# Binder replacements at the surface of Darcynin

The target is Darcynin from the Telluria group, possibly a single domain of it.

Target sequence: MKPKLTYTVIMCYNFSNTWLGMSRDQRKAFEMEHVVPIFARYDKLLRRRAYDAEGFCTEFTDFMIIETTDLAYYYYMVEELRDSRLLSDGLCSIDKVFIGIEDGYHQFEEDLAKEVEHESVAA

Starting minibinder sequence: SFFFLDNPEDAAEKYSPADLLSQFDYFKKQLAKLESGEAIEDKKAAIEVVEYGKVVLENAKSKLSEEEAKEYEKTLDRLLELLQ

The predicted pose of the binder on its target:
């Protein structure tokens, strides 16, 4: 039986000066037309939360925490984002990504304990 | 960021009444465009945005007056009718 692991991605990105120079209404319209549909497609496959980091971090304006049991959905969403005007027109860039497994060592220990227990019972 | 990119249930928790009404204004403008006969370039994307908005509204409607929430829901339902 394969372990069901929860992957956590920290995706760090920068909004450009071009984006920041757009009016609030222009940004809202752009997001609704070109960005939200991509994220919405993965609403049941990825859990994501966005964070403002400007003022706390000199490298990135923002980061997003993304949780999934299947990294393929994260990868596909990123490919759609890369093809979108948000990234292809340079309004935003994904500059750093970290990936980890939530409680991976505890899950590994649980799986080891089940394997030992199974072998003892079978004996 | 000027738009919450969270899943719609989580975004609903973050939305202020002003945010909800600003998003409602966007949808009202979209409805007016469709009712005037303006073509939508990407209907699938438009449907996905309206579906997102419906989940946000469903989870955040207590932040609006009963009348505001009712009109918002009516606008989203009408948009979906026209986009089908």
């Amino acid at each position: 039986m394969k372990p069901k692991l929860t992957y956590t991605v920290i995706m760090c990105y920068n909004f450009s000066n071009t984006w920041l120079g757009m009016s609030r209404d222009q940004r809202k319209a752009f997001e609704m037309e070109h960005v939200v549909p991509i994220f919405a497609r993965y609403d049941k496959l990825l859990r994501r939360r966005a964070y403002d980091a400007e003022g706390f971090c000199t490298e990135f304006t923002d980061f997003m925490i993304i949780e999934t049991t299947d990294l393929a959905y994260y990868y596909y969403m990123v490919e759609e984002l890369r093809d979108s005007r948000l990234l292809s027109d340079g309004l935003c860039s994904i500059d750093k990504v970290f990936i980890g497994i939530e409680d991976g060592y505890h899950q590994f220990e649980e799986d080891l304990a089940k394997e030992v227990e199974h072998e003892s019972v079978a004996a | 960021s000027f738009f919450f990119l969270d899943n719609p249930e989580d975004a609903a928790e973050k939305y202020s009444p002003a945010d909800l009404l600003s998003q409602f204004d966007y949808f009202k403008k979209q409805l007016a465009k469709l009712e005037s006969g303006e073509a939508i370039e990407d209907k699938k994307a438009a449907i996905e945005v309206v579906e997102y908005g419906k989940v946000v509204l469903e989870n955040a409607k207590s932040k609006l007056s009963e009348e505001e929430a009712k009109e918002y829901e009516k606008t989203l339902d009408r948009l979906l009718e026209l986009l089908q």

All structures and binding effects described here are computed predictions, not experimental measurements.

## Helix 2 and the target's R41

The first mutant, E48D in the binder's helix 2, ranked about level with the starting design. Like the glutamate, the shorter aspartate formed a salt bridge with the target's R41, which suggests that either acid could reach this partner. The starting design remained the running best.

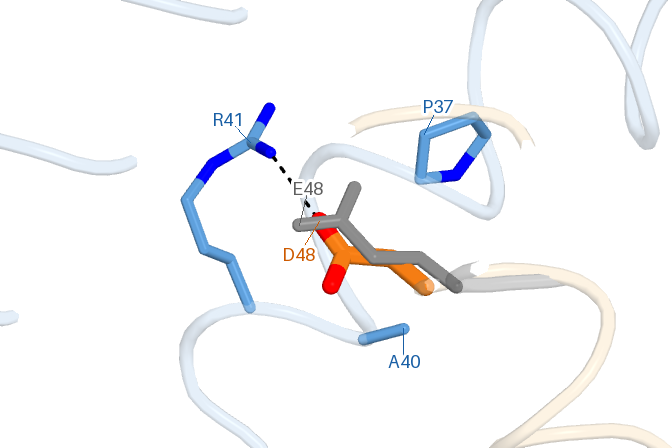
E48D near the target's P37, A40 and R41, with the old side chain in gray, the new one in orange and target residues in blue. Here and below, any dashes link polar atoms that lie close in one sampled model; the text counts only contacts that most of the models share.

## The N-terminal loop and its neighbors

L5Y and N7H, both in the binder's N-terminal loop, together ranked lower than the running best. L5 had rested against the target's F39 and M64, and tyrosine added the target's F15 and A50. N7 had hydrogen-bonded to the target backbone at D43, L46 and R48, whereas histidine held only the bond to D43. Those lost bonds may have outweighed the added packing, though either replacement could have been responsible.

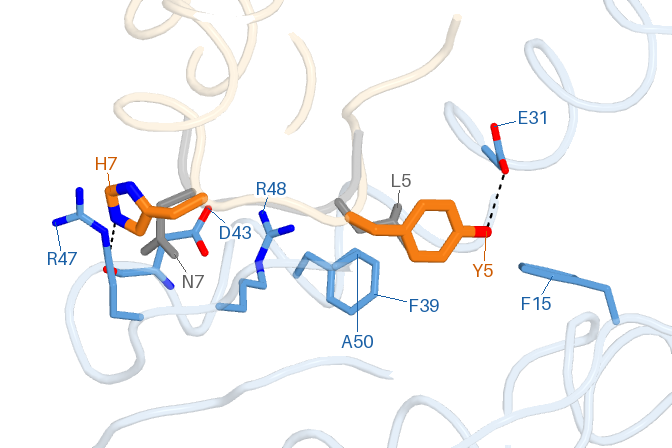
L5Y and N7H among the target's F15, F39, D43, R47, R48 and A50.

On its own, L5F also ranked lower. Phenylalanine preserved leucine's contacts, including a backbone hydrogen bond to the target's R48, and reached the target's E31 and V35 as well. However, the binder's Q23 and Y52 lost touch with the target's M32 and A40, respectively, and its E41 came near the like-charged target residue E33. The ring may have fitted only by shifting the rest of the binder.

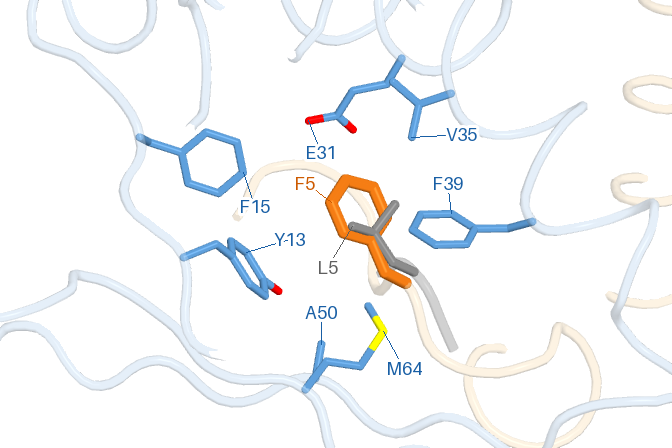
L5F with the target's E31, V35, F39 and M64.

A mutant combining F2W in the loop with Q23R in helix 1 ranked far lower. F2 had lain against the target's R27, while tryptophan settled among the target's Y13, F15, E31, V35 and L86 and hydrogen-bonded to Y13. Arginine gave up the contact Q23 had made with the target's M32 and found no lasting partner. A charge may suit that nonpolar neighbor poorly, but the effects of the two replacements could not be separated.

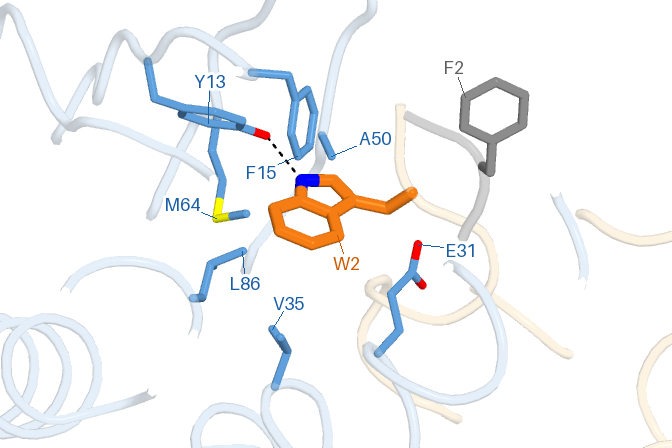
F2W among the target's Y13, F15, E31, V35 and L86.

S1M with L5W ranked lower than the running best. The backbone of S1 had hydrogen-bonded to the target's D52 and D62, but methionine merely grazed the target's R24. Tryptophan extended leucine's contacts to the target's Y13, F15, V35 and L86, while the binder's Q23 left the target's M32. Although S1M may have contributed, every aromatic tried at position 5 had come with broader contact and a lower rank.

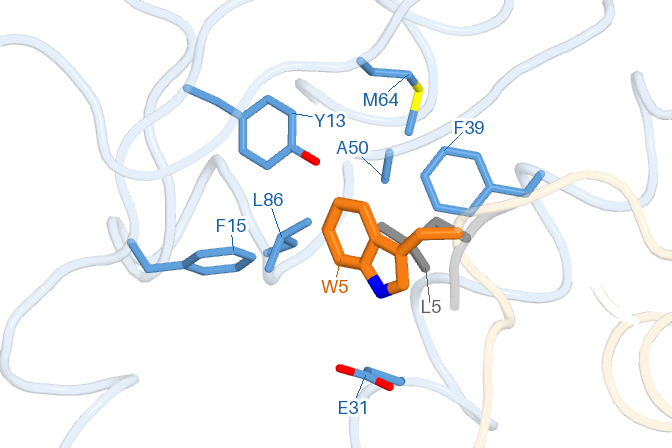
L5W surrounded by the target's Y13, F15, F39, M64 and L86.

The single replacement N7R lowered the rank. Arginine still lay along the target's R47 and R48, but it lost asparagine's hydrogen bonds to the target backbone and brought a positive charge close to R47. The binder's neighboring D6 also lost its hydrogen bonds to the target's R48 and A50. A small neutral amide, able both to donate and accept hydrogen bonds, seemed better suited to this stretch.

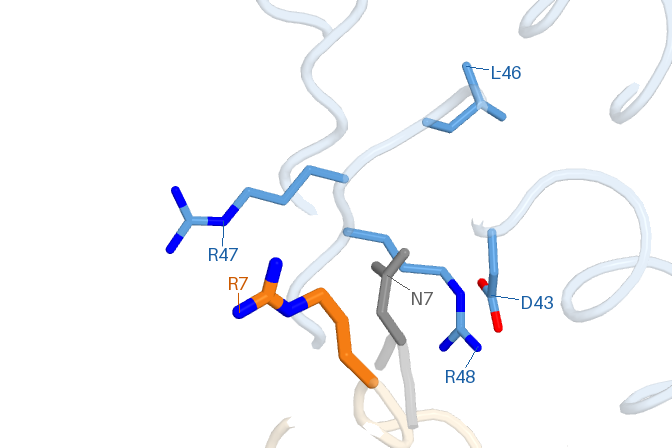
N7R beside the target's D43, L46, R47 and R48.

Pairing S1G with Q23F left the rank about the same. Glycine only brushed the target's D52 and D62, to which serine had been hydrogen-bonded, and phenylalanine took over glutamine's contact with the target's M32. Either both replacements mattered little or their effects cancelled. Neither was kept.

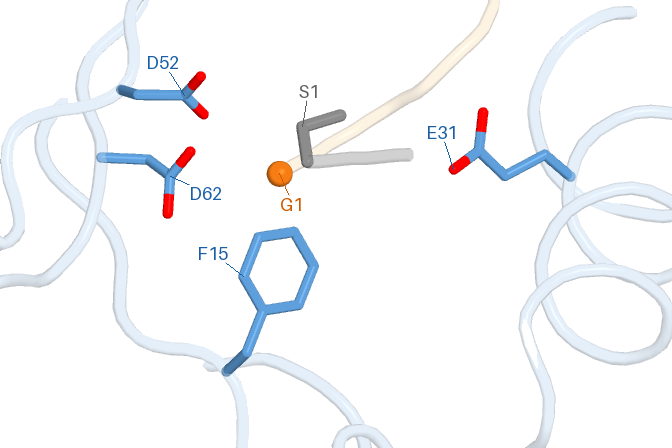
S1G near the target's F15, E31, D52 and D62.

With D10A in the loop, the mutant ranked far lower. Aspartate had formed salt bridges with the target's R47 and R49, neighboring arginines on one strand, whereas alanine made only a glancing contact with R49. Because this replacement came alone, it pointed clearly to position 10, and the likely explanation was the loss of a negative charge facing a strongly positive patch.

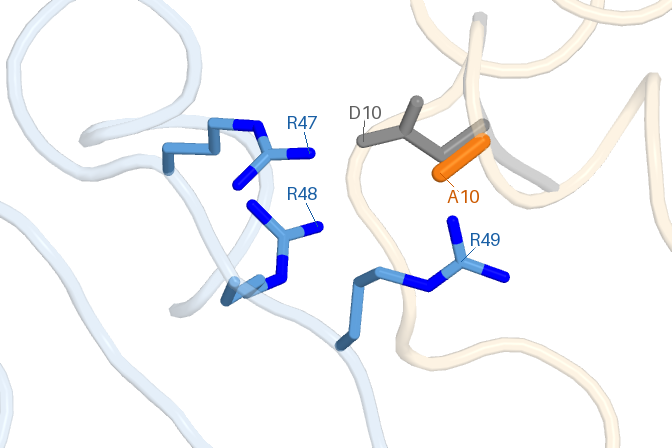
D10A opposite the target's R47, R48 and R49.

The mutant carrying L5V and Q23M ranked higher and became the running best. Valine kept leucine's contacts with the target's F39 and M64 and its backbone bond to the target's R48. Methionine, like glutamine before it, lay against the target's M32. The binder's F2 gained contact with the target's Y13 and M64, and F3 with the target's R24, although D6 lost its hold on the target's R49 and A50.

A smaller residue at position 5 may have left room for F2, and a nonpolar side chain at 23 is a natural partner for a methionine. Neither replacement was tested alone, so the credit belonged to the pair, and both were carried forward.

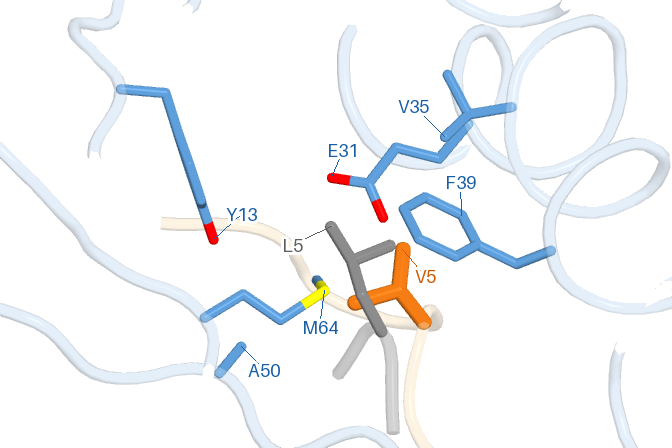
L5V with the target's Y13, V35, F39 and M64.

Adding P8A in the loop ranked higher again. Proline had simply leaned against the target's D43, while alanine made a backbone hydrogen bond to it. Proline lacks a backbone NH, so replacing it supplies a donor and loosens the chain, which plausibly helped the loop settle. The binder's N7 also gained a hydrogen bond to the target's D43, and E9 a salt bridge with the target's R47. The running best now carried L5V, P8A and Q23M.

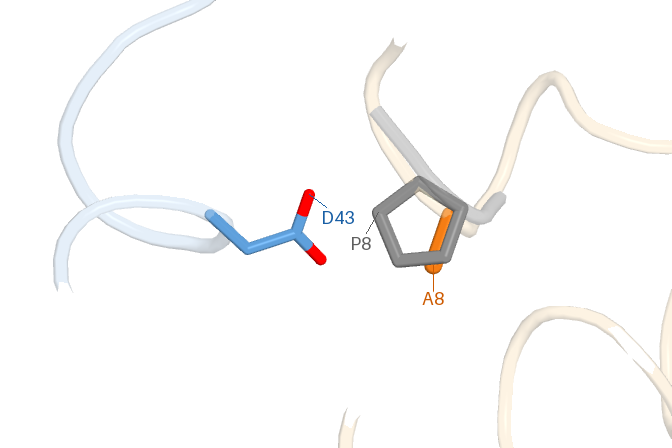
P8A next to the target's D43.

## The helices and the target's charged rim

A18E in helix 1 and E48Y in helix 2 together ranked about level with the new running best. A18 had made no lasting contact, and glutamate there formed salt bridges with the target's R24 and K28. Tyrosine gave up the salt bridge between E48 and the target's R41, lying against R41 and the target's A40 instead. Gain and loss may have balanced, or these charge pairs may have been worth little. The mutant was set aside.

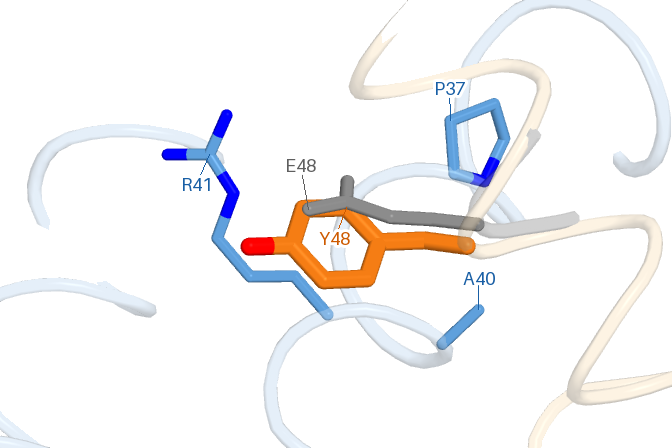
E48Y by the target's P37, A40 and R41.

F4W in the loop, combined with M23E in helix 1, ranked lower. F4 had touched the target's K28 and M32 and made a backbone hydrogen bond to the target's E31, but tryptophan retained only M32. Glutamate at 23 scarcely reached the target's K28 and M32, and the binder's F2 and F3 lost some packing too. Extra bulk in the loop, a charge beside a nonpolar side chain, or both could account for the decline.

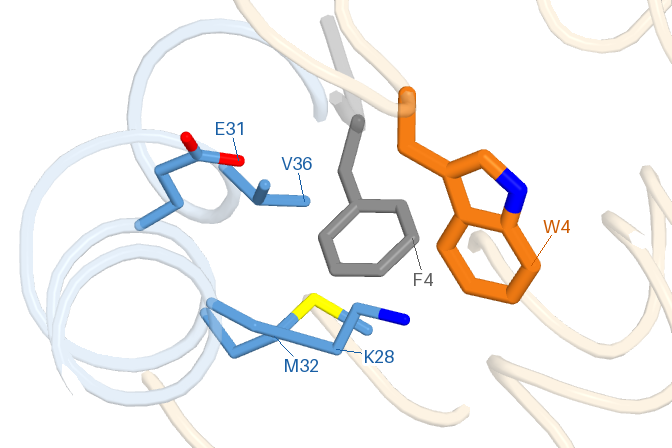
F4W with the target's K28, E31, M32 and V36.

## The loop along the target's strands

Alone, S1G made no clear difference to the rank. Serine had hydrogen-bonded to the target's D52, and glycine did so through its backbone, so the serine side chain appeared dispensable. The running best kept S1.

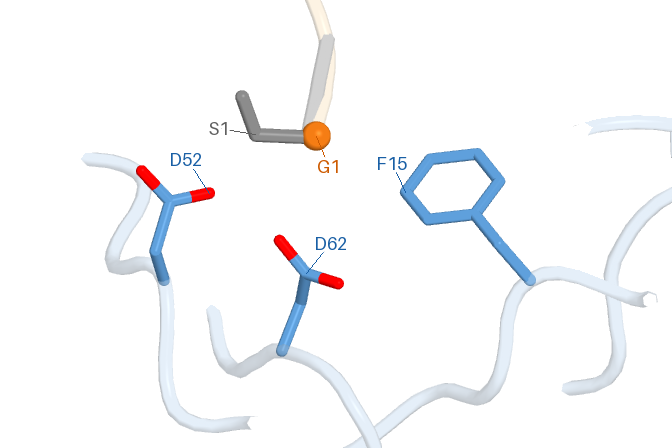
S1G near the target's F15, D52 and D62.

The loop mutant with D6E and N7F ranked lower. Position 6 was only in faint contact with the target, whichever acid it held. Phenylalanine lay against the target's D43, R47 and R48 but could make none of asparagine's hydrogen bonds. The binder's A8 also lost its bond to the target's D43, and E9 its salt bridge with the target's R47. D6E could not be ruled out, but the result agreed with the histidine and arginine mutants, in which position 7 had also lost hydrogen bonds.

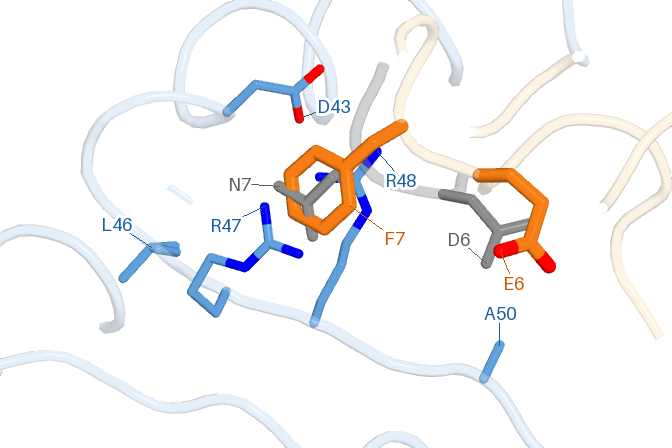
N7F and D6E along the target's D43, L46, R47, R48 and A50.

A8F together with E9Q ranked far lower. Phenylalanine kept the backbone bond to the target's D43 and lay against that residue and the target's A40, both of which the binder's Y52 ceased to touch. Neutral glutamine lost the salt bridge from E9 to the target's R47, and the binder's N7 lost its hydrogen bond to the same arginine. The ring may have displaced Y52 while the missing charge loosened the loop, but their shares were unknown.

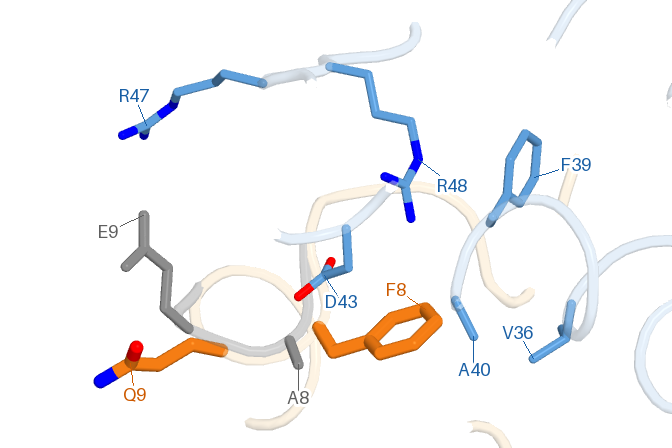
A8F and E9Q near the target's A40, D43, R47 and R48.

## Helix 1 and the binder's periphery

The rank hardly moved with Y26W in helix 1. Tyrosine had rested on the target's M32 and hydrogen-bonded to the target's E33, and tryptophan kept only the contact with M32. The hydrogen bond may have been worth little, or the larger ring may have made up for it. Y26 was retained.

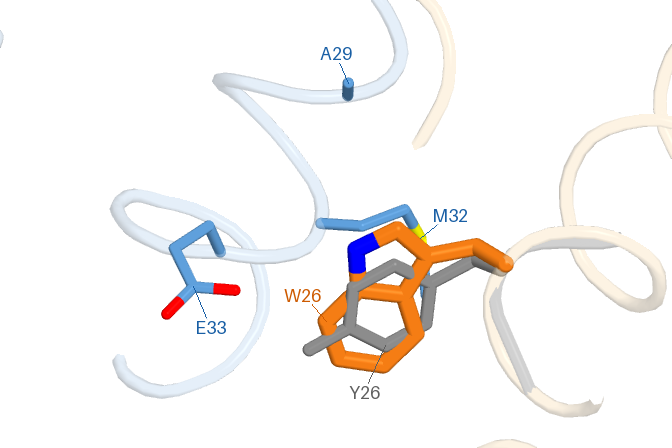
Y26W with the target's A29, M32 and E33.

A18E with F27L, both in helix 1, ranked about the same as the running best and was not adopted. Glutamate gave the otherwise unengaged position 18 a salt bridge with the target's K28, and leucine replaced phenylalanine against the target's M32. The binder's Y26 still touched the target's E33 but no longer hydrogen-bonded to it. As before, a new charge pair at 18 came with no net gain, perhaps because water competes well for charges at an interface's edge.

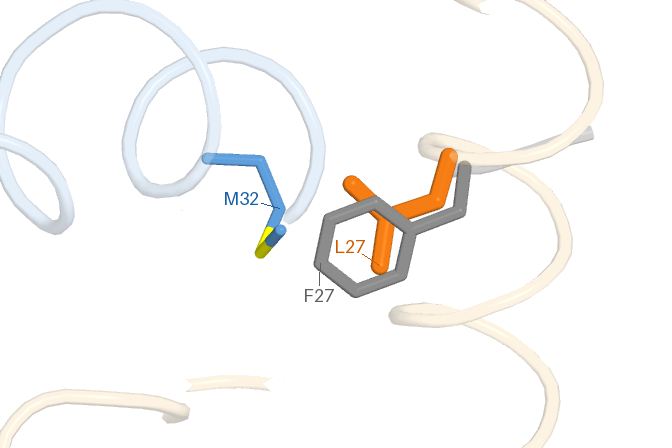
F27L against the target's M32.

Combining S1G with K70A in helix 3 produced no real change in rank. Glycine lost serine's hydrogen bond to the target's D52 and only skimmed the nearby surface. Neither lysine nor alanine at 70 engaged the target, consistent with a position outside the interface. The running best stood.

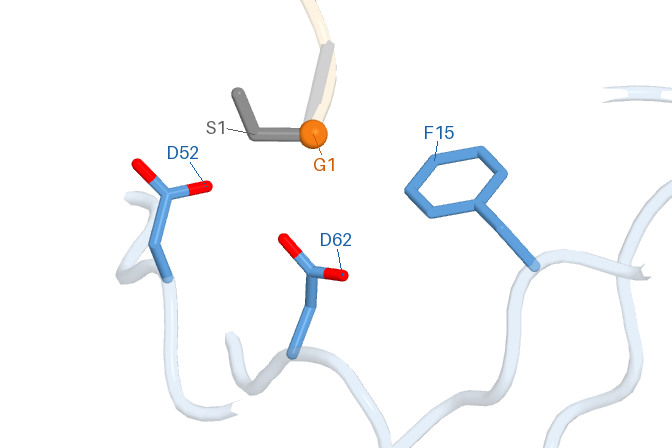
S1G beside the target's F15, D52 and D62.

## The complex and what Darcynin favors

The best design overall carried L5V, P8A and Q23M. It ranked far higher than the starting design, and its interface was predicted with confidence.

Final minibinder sequence: SFFFVDNAEDAAEKYSPADLLSMFDYFKKQLAKLESGEAIEDKKAAIEVVEYGKVVLENAKSKLSEEEAKEYEKTLDRLLELLQ

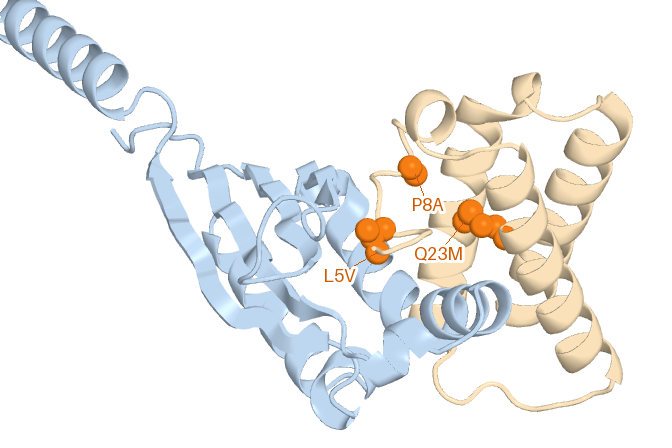
The final complex, with the target in pale blue, the binder in pale orange and the side chains that differ from the start as orange spheres.

The predictions favored a binder whose N-terminal loop combined close nonpolar packing with hydrogen bonds and negative charge. F2 occupied the target's patch around Y13, F15, V35, M64 and L86, while F3 and F4 lay along the target helix bearing K28 and E31 and bonded to E31 through their backbones. Position 5 did best with a compact aliphatic side chain against the target's F39 and M64.

Further along, the predictions favored asparagine at 7 to bond with the target backbone at D43, L46 and R48, and a small residue with a free backbone NH at 8 to meet the target's D43. Acids at 9 and 10 faced the target's R47, with the clearest evidence for D10.

On the helices, the predictions favored uncharged side chains around the target's M32, supplied by M23, Y26 and F27, while V49 and Y52 covered the target's V36, P37 and A40. Positions 1, 18, 26, 27, 48 and 70 appeared tolerant of the replacements tried.

The changes to avoid for predicted binding were aromatics at 5, larger substitutes for N7 and removal of the charge at 10. Charges at 23, tryptophan at 2 or 4, and a ring at 8 with a neutral residue at 9 were also suspect, though these were seen only in paired replacements. Throughout, the predictions favored preserving the loop's fit and polar bonds over simply touching more of the target.